Client: How does a small binder grip greasy side chains on loops with positive charges close by? That is the problem at this site on a bacterial Mth938-like domain-containing protein.

The target is: MITGYRFGKIVIDGKPFTHDLILIGNEIKPDWWRTESHRLDIEDIRSVIEEAHPTILVLGAGKFGMMKVPEETKNWLTAQGVQLIVETTGKAVKIYNRLSETQNIVGAFHISC

The starting 63-residue minibinder is: QALLIYHVRRIVRARRDGRPIDANAPLTGLHAELFQHVLPAAQDPEEDVTEDEAVRFARLQLQ

Predicted complex (target, then binder):
């Protein structure tokens, strides 16, 4: 459960993280890196989606929503059967906590800009 | 850069103080784009935005 978030810091079950990360069920994948910092390419999430096969991907696009998702990536997620929810990270953490109680979901969080 | 920082501070302070937010900011280019990322956050009651965060955001993007 995400228990805190502010610009540059996310807290998961009381443990703080200061870099982007991915949540798959109870697993924390820290130090999530992307080729372009403000763009979500297929390659940035392919292995996670193929590992977890989630019904929903919740994307935190940064505190101020700078991260963009190309149409190619949106189309690929749809083809995988994955619904994409994109919000600022502050809103995304709330949505993730709500949905993860009852659904097979992945959360991918950009925690700064 | 000083003009962007001024307008970012102004809207976040108005939100903090419960005053109406004046969205008018005569900015262009990248500065206008960055302002348009901070403005919705200041206007949204579900967002928890501080002046320091908004200023830090603006400065980081202009590096």
């Amino acid at each position: 459960m995400i228990t805190g978030y502010r610009f540059g810091k996310i807290v998961i079950d009381g443990k703080p993280f200061t870099h982007d990360l991915i949540l798959i069920g109870n697993e924390i994948k820290p130090d999530w890196w992307r080729t372009e910092s403000h763009r979500l390419d297929i390659e940035d999430i392919r292995s996670v989606i193929e590992e977890a096969h989630p019904t929903i991907l919740v994307l935190g696009a940064g505190k101020f929503g700078m991260m963009k998702v190309p149409e190619e990536t949106k189309n690929w997620l749809t083809a995988q059967g994955v619904q994409l929810i994109v919000e600022t990270t502050g809103k995304a953490v709330k949505i993730y906590n709500r949905l993860s109680e009852t659904q097979n979901i992945v959360g991918a969080f950009h925690i700064s800009c | 850069q000083a003009l962007l920082i001024y307008h970012v501070r102004r809207i976040v302070r108005a939100r903090r103080d419960g005053r109406p937010i004046d969205a008018n900011a005569p900015l262009t280019g990248l500065h206008a784009e960055l302002f348009q990322h901070v403005l919705p956050a200041a206007q949204d009651p579900e967002e928890d935005v501080t002046e320091d965060e908004a200023v830090r955001f603006a400065r980081l993007q202009l590096q």

Consultant: It has to cover the target's F7, F64 and M66 while accommodating R6, K63 and K91. All structures and effects here are computed rather than measured, with each outcome drawn from comparing predicted interfaces.

Client: Take the start as the incumbent, the design to beat. What do D48Y and E53R do?

Consultant: The backbone of binder loop residue D48 hydrogen-bonds to target K63. E53, in helix 3, forms a salt bridge with that lysine, rests against target F7 and bonds to its backbone. The pair is predicted to be strongly deleterious. No reliable binding mode emerges, perhaps because arginine repels K63.

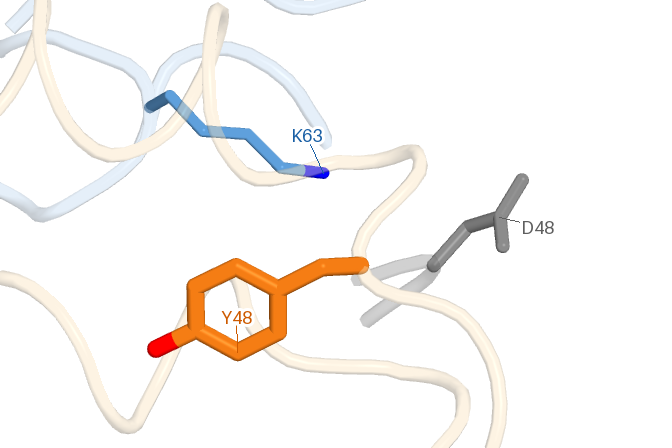
D48Y is overlaid on the earlier pose near target K63, with the old side chain gray, the new orange and the target blue. The close-ups each come from a single predicted structure, whose polar contacts are dashed; the text goes by what most predictions agree on, which may be fewer bonds.

Client: What about A54Y with R56W in helix 3?

Consultant: A54 grazes target F64, while R56 contacts the side chain and backbone of target F7, near the like-charged R6. This candidate is expected to be a much weaker binder. Its placement is uncertain, and the large rings may crowd the interface.

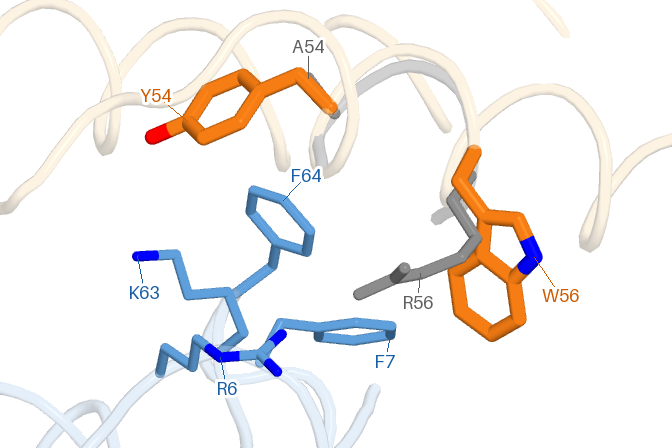
R56W and A54Y appear with target R6, F7, K63 and F64.

Client: And Q61E alone?

Consultant: Q61, near the end of helix 3, lies against target C113. The mutation is predicted to be beneficial and enters the incumbent. Glutamate keeps that contact and adds a hydrogen bond to target H38, plausibly because carboxylate is a good acceptor. Binder E47 also settles against target T88.

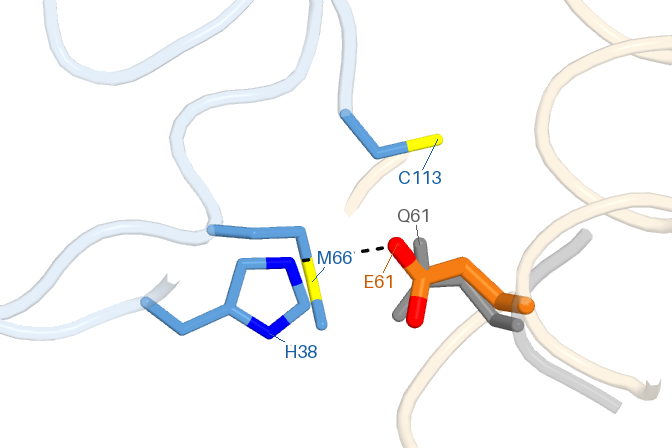
Q61E is shown with target H38, M66 and C113.

Client: How does E47L with E53K fare?

Consultant: Loop residue E47 hydrogen-bonds to target T88 and leans on T88 and K91, while E53 pairs with target K63. The prediction is strongly deleterious, with no dependable docking. Leucine cannot make a side-chain hydrogen bond and lysine reverses a charge, so either could be responsible.

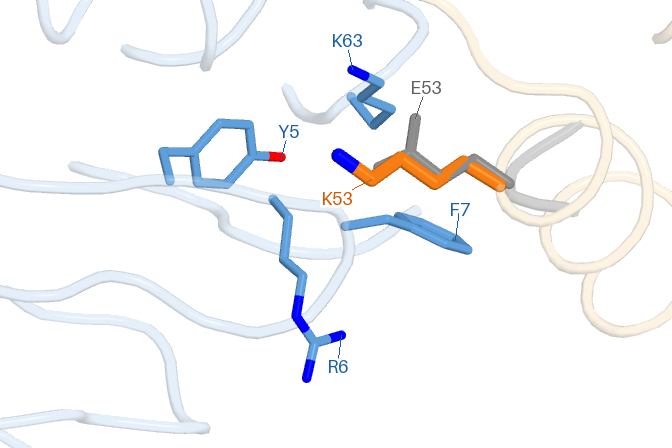
E53K is superimposed on the earlier pose beside target Y5, R6, F7 and K63.

Client: What if R56A trims that arginine?

Consultant: R56 touches target F7 and sits near target R6. Shortening it is predicted to be neutral, so the incumbent stays. Alanine still reaches F7, and relief from repulsion may offset its smaller surface.

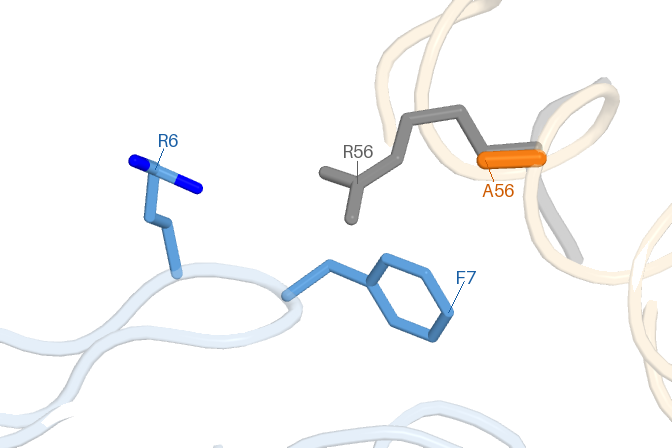
R56A is drawn beside target R6 and F7.

Client: And tyrosines at both sites, R56Y and E61Y?

Consultant: R56 rests on target F7, and E61 engages target H38 and C113. Much weaker binding is expected. Y56 keeps F7, while Y61 contacts target H38, M66 and C113, hydrogen-bonding to H38 and the C113 backbone. However, binder F57 loses target F7, E53 loses its bond to that residue's backbone, and E47 loosens against target T88. The rings may fit locally at the expense of the wider interface.

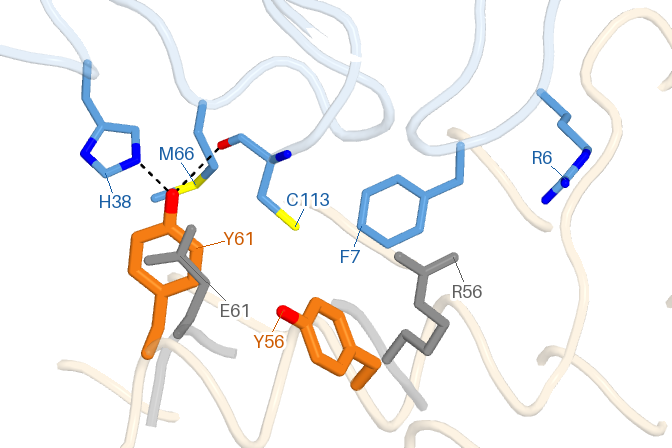
E61Y and R56Y appear among target R6, F7, H38, M66 and C113.

Client: What comes of V49S with R56E?

Consultant: V49, in the binder's loop, covers target F64, and R56 lies on target F7. Together the mutations are predicted to be severely deleterious, leaving no convincing complex. Serine probably covers a phenyl ring poorly, though its effect cannot be separated from the glutamate's.

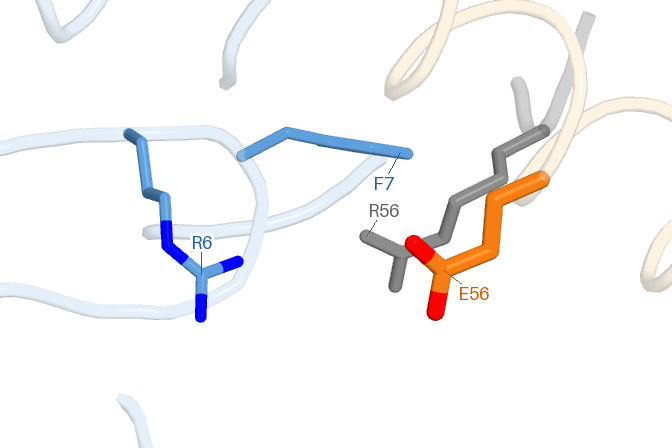
R56E is laid onto the earlier pose near target R6 and F7.

Client: D48E and E53D both preserve charge. How do they compare?

Consultant: D48 holds target K63 through its backbone, and E53 meets target K63 and F7. This candidate is expected to bind far more weakly. Those contacts survive, and E48 adds a salt bridge to target K94, although binder L34 loses target M66. The contacts do not readily explain so large a drop.

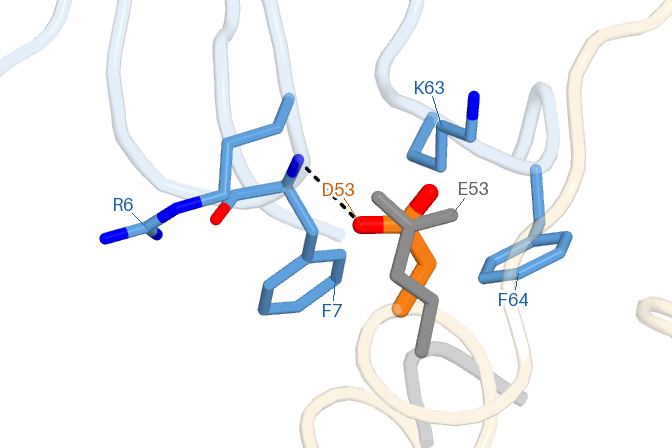
E53D is shown with target R6, F7, K63 and F64.

Client: What does E53K do by itself?

Consultant: It replaces the acid that meets target K63 and F7, and is predicted to be strongly deleterious. The binder has no well-defined position, probably because lysine now faces lysine. This mutation alone could account for the earlier result with E47L.

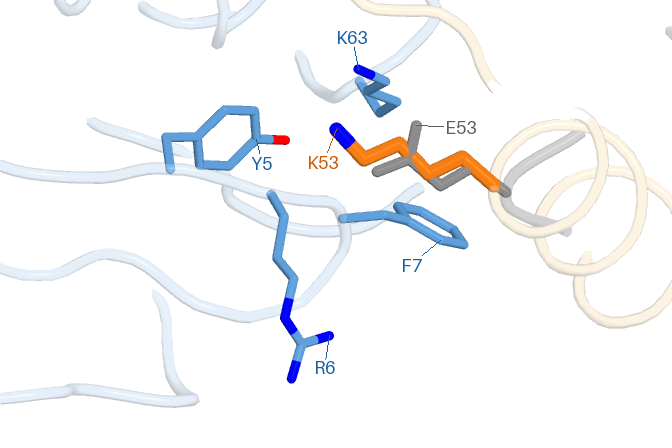
E53K is overlaid on the earlier pose with target Y5, R6, F7 and K63.

Client: How about L30F with E61M?

Consultant: L30, in helix 2, has no consistent target contact, while E61 bonds to target H38 and touches C113. The candidate is expected to be a stronger binder and becomes the incumbent. M61 nestles against target H38, M66 and C113, where a flexible nonpolar chain plausibly fits well. F30 makes no lasting contact, but may still share the credit.

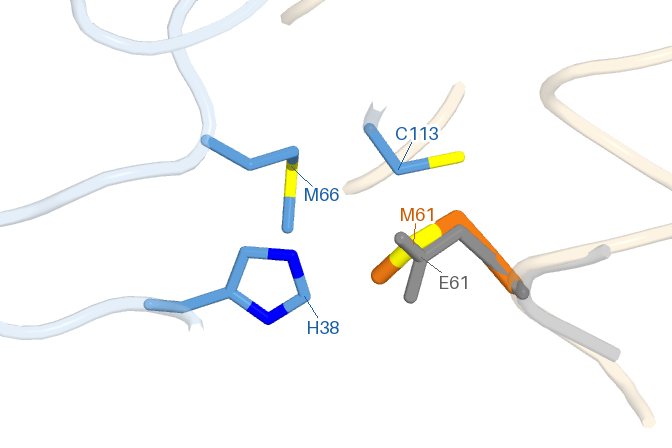
E61M is drawn with target H38, M66 and C113.

Client: And L34N with E46Y?

Consultant: L34, in helix 2, lies on target M66, and the backbone of loop residue E46 bonds to target K94. A strongly deleterious effect is predicted, without a trustworthy arrangement of the chains. Polar asparagine may be a poor partner for methionine, though the tyrosine could also interfere.

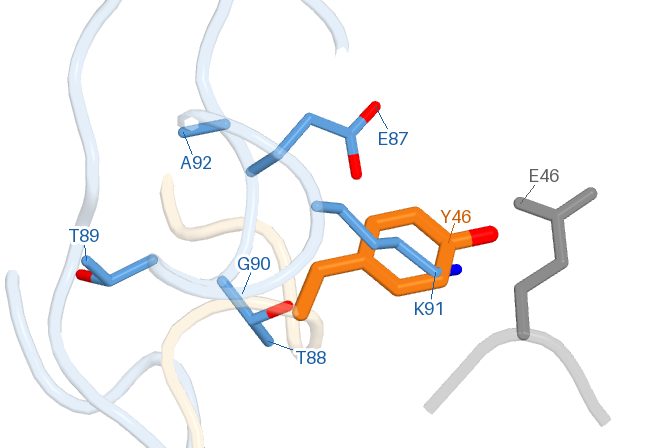
E46Y is placed on the earlier pose beside target residues E87 through A92.

Client: What happens with A58V and M61A?

Consultant: In helix 3, A58 makes no regular contact, whereas M61 spans target H38, M66 and C113. A much weaker binder is expected. Neither new residue holds onto the target, suggesting that alanine leaves the methionine's patch uncovered.

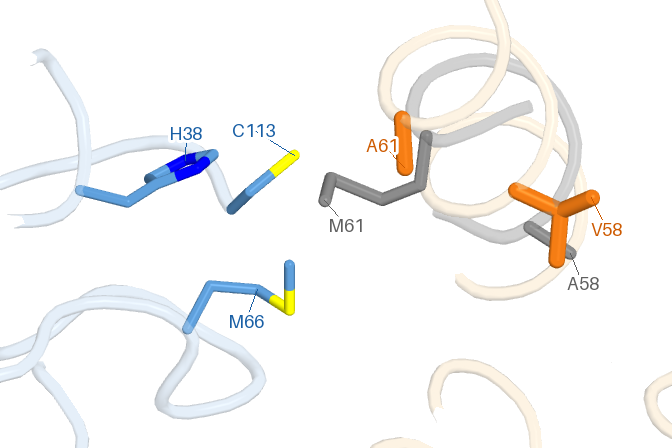
M61A and A58V appear with target H38, M66 and C113.

Client: What about V49D with E53V?

Consultant: V49 covers target F64, and E53 engages target F7 and K63. The combination is predicted to be highly deleterious, and no clear pose results. It likely mismatches both sites, offering a charge to an aromatic ring and a hydrocarbon to a lysine.

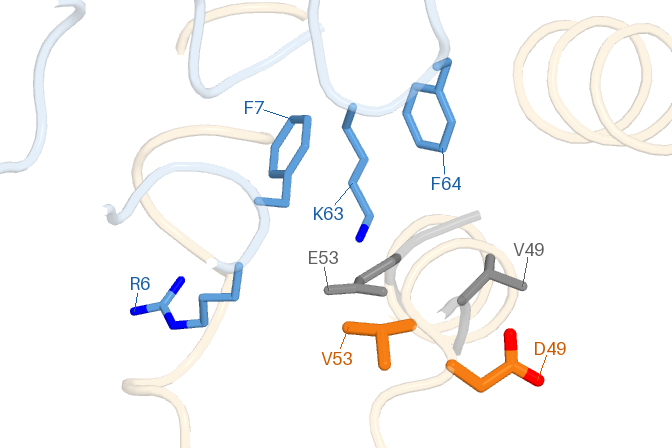
E53V and V49D are shown near target R6, F7, K63 and F64.

Client: Suppose A58V comes with P40R?

Consultant: Neither A58 nor P40, in helix 2, steadily touches the target. This pair is predicted to be beneficial, and both are carried forward. The new residues also lack steady contacts, while binder E46 and E53 lose hydrogen bonds to target K94 and F7 respectively, so contacts do not explain the gain. Replacing proline might steady the helix. The result also points toward M61A as the problem in the earlier pairing.

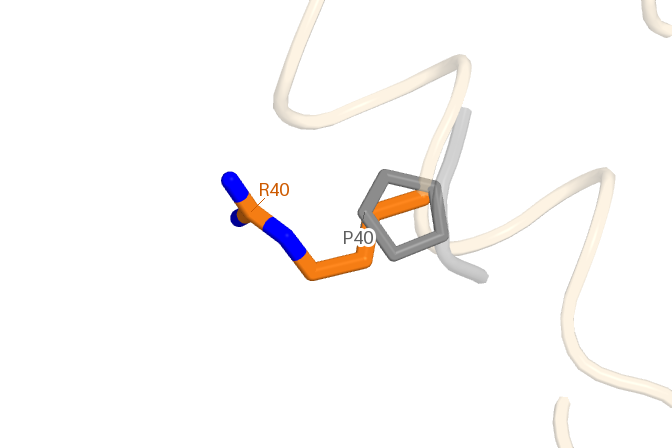
P40R is shown with no target residue close enough to draw.

Client: And R56A with M61A?

Consultant: R56 contacts target F7 and its backbone, and M61 covers target H38, M66 and C113. Binding is expected to be weaker than the incumbent's. A56 still touches F7, but A61 only brushes C113. Binder F30 gains target M66 and E53 regains its bond to F7, apparently too little to replace the methionine.

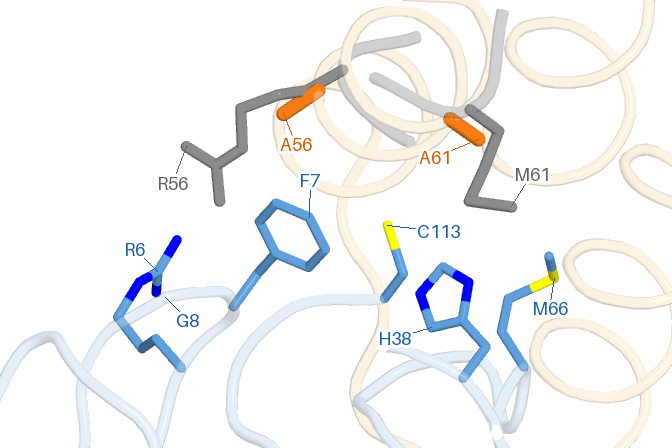
R56A and M61A appear with target R6, F7, G8, H38, M66 and C113.

Client: What if M61E restores glutamate, alongside A23S?

Consultant: A23 is a loop residue off the interface, and M61 sits against target H38, M66 and C113. The predicted effect is neutral, leaving the incumbent in place. S23 stays out of contact, E61 touches the same patch and bonds to H38, and binder F30 reaches M66. Glutamate and methionine seem comparable here, so L30F may have contributed to the earlier gain.

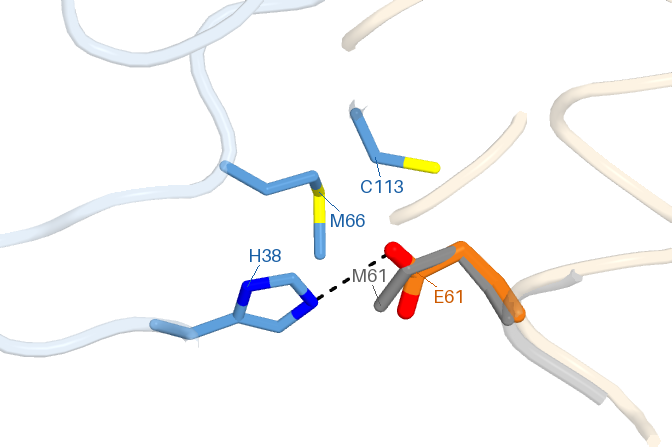
M61E is drawn beside target H38, M66 and C113.

Client: How do H37R and F57L fare?

Consultant: Binder H37, in helix 2, bonds to the backbone of target F64 and touches M66. F57, in helix 3, lies among target F7, F64, M66 and C113. The pair is predicted to be deleterious. R37 adds a bond to the target's G65 backbone and contact with F64, but approaches positive K68. L57 loses F7, and target M66 trades binder M61 for F30. Repulsion, reduced aromatic contact or both may be responsible.

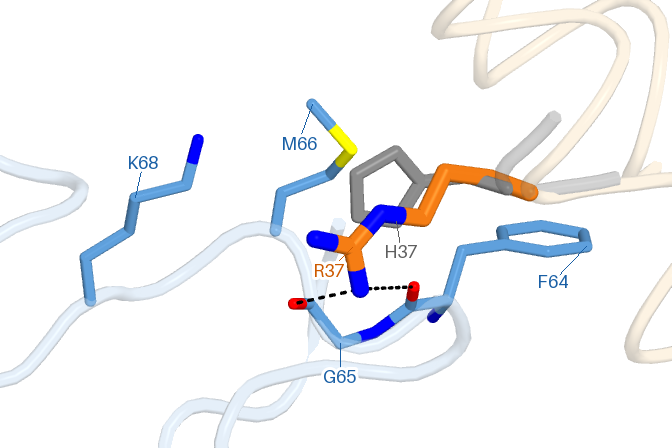
H37R is shown with target F64, G65, M66 and K68.

Client: And R15K?

Consultant: R15, in helix 1, has no persistent target contact. The mutation is predicted to be neutral and is not kept. Lysine also stays off the interface and preserves the charge, which probably explains the indifference.

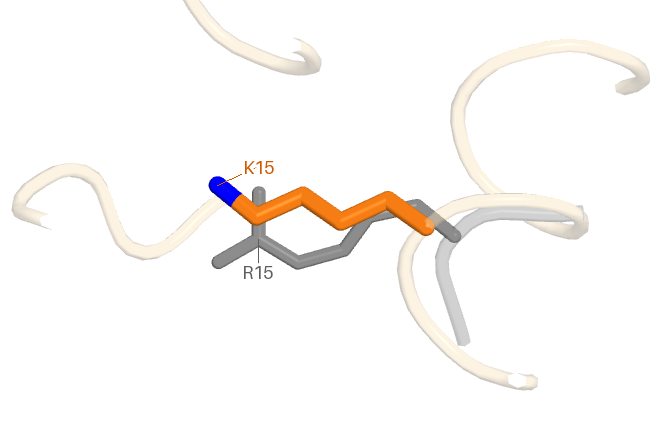
R15K appears with no target residue within drawing range.

Client: Which design comes out best overall?

Consultant: The one carrying L30F, P40R, A58V and Q61M. It has a confidently modelled interface and is expected to be a much stronger binder than the start.

Its sequence is: QALLIYHVRRIVRARRDGRPIDANAPLTGFHAELFQHVLRAAQDPEEDVTEDEAVRFVRLMLQ

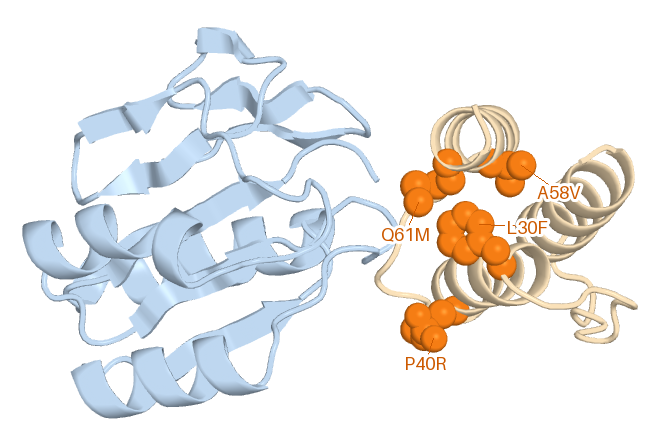
The whole final complex shows the target in pale blue, the binder in pale orange and side chains that differ from the start as orange spheres.

Client: So what does this target want from a binder?

Consultant: The predictions favor nonpolar cover for its loops. Binder V38, A41 and V49 meet target F64, binder L34 and H37 meet M66, and binder L60 meets C113. Aromatic F57 connects those target residues with F7. At the polar edge, binder D44 pairs with target K91, E47 bonds to target T88, and the D48 backbone holds target K63.

Position 61 favors methionine or glutamate, long enough to reach target H38. Position 53 favors glutamate, although only its contact with target F7 persists in the final model. Position 56 tolerates alanine, and F30, R40 and V58 accompany gains without steady contacts in that model.

Above all, the predictions argue against positive charge at 53. With less certainty, because these mutations come in pairs, they also disfavor polar residues at 34 and 49, large rings at 54 and 56, leucine at 57, and alanine or tyrosine at 61.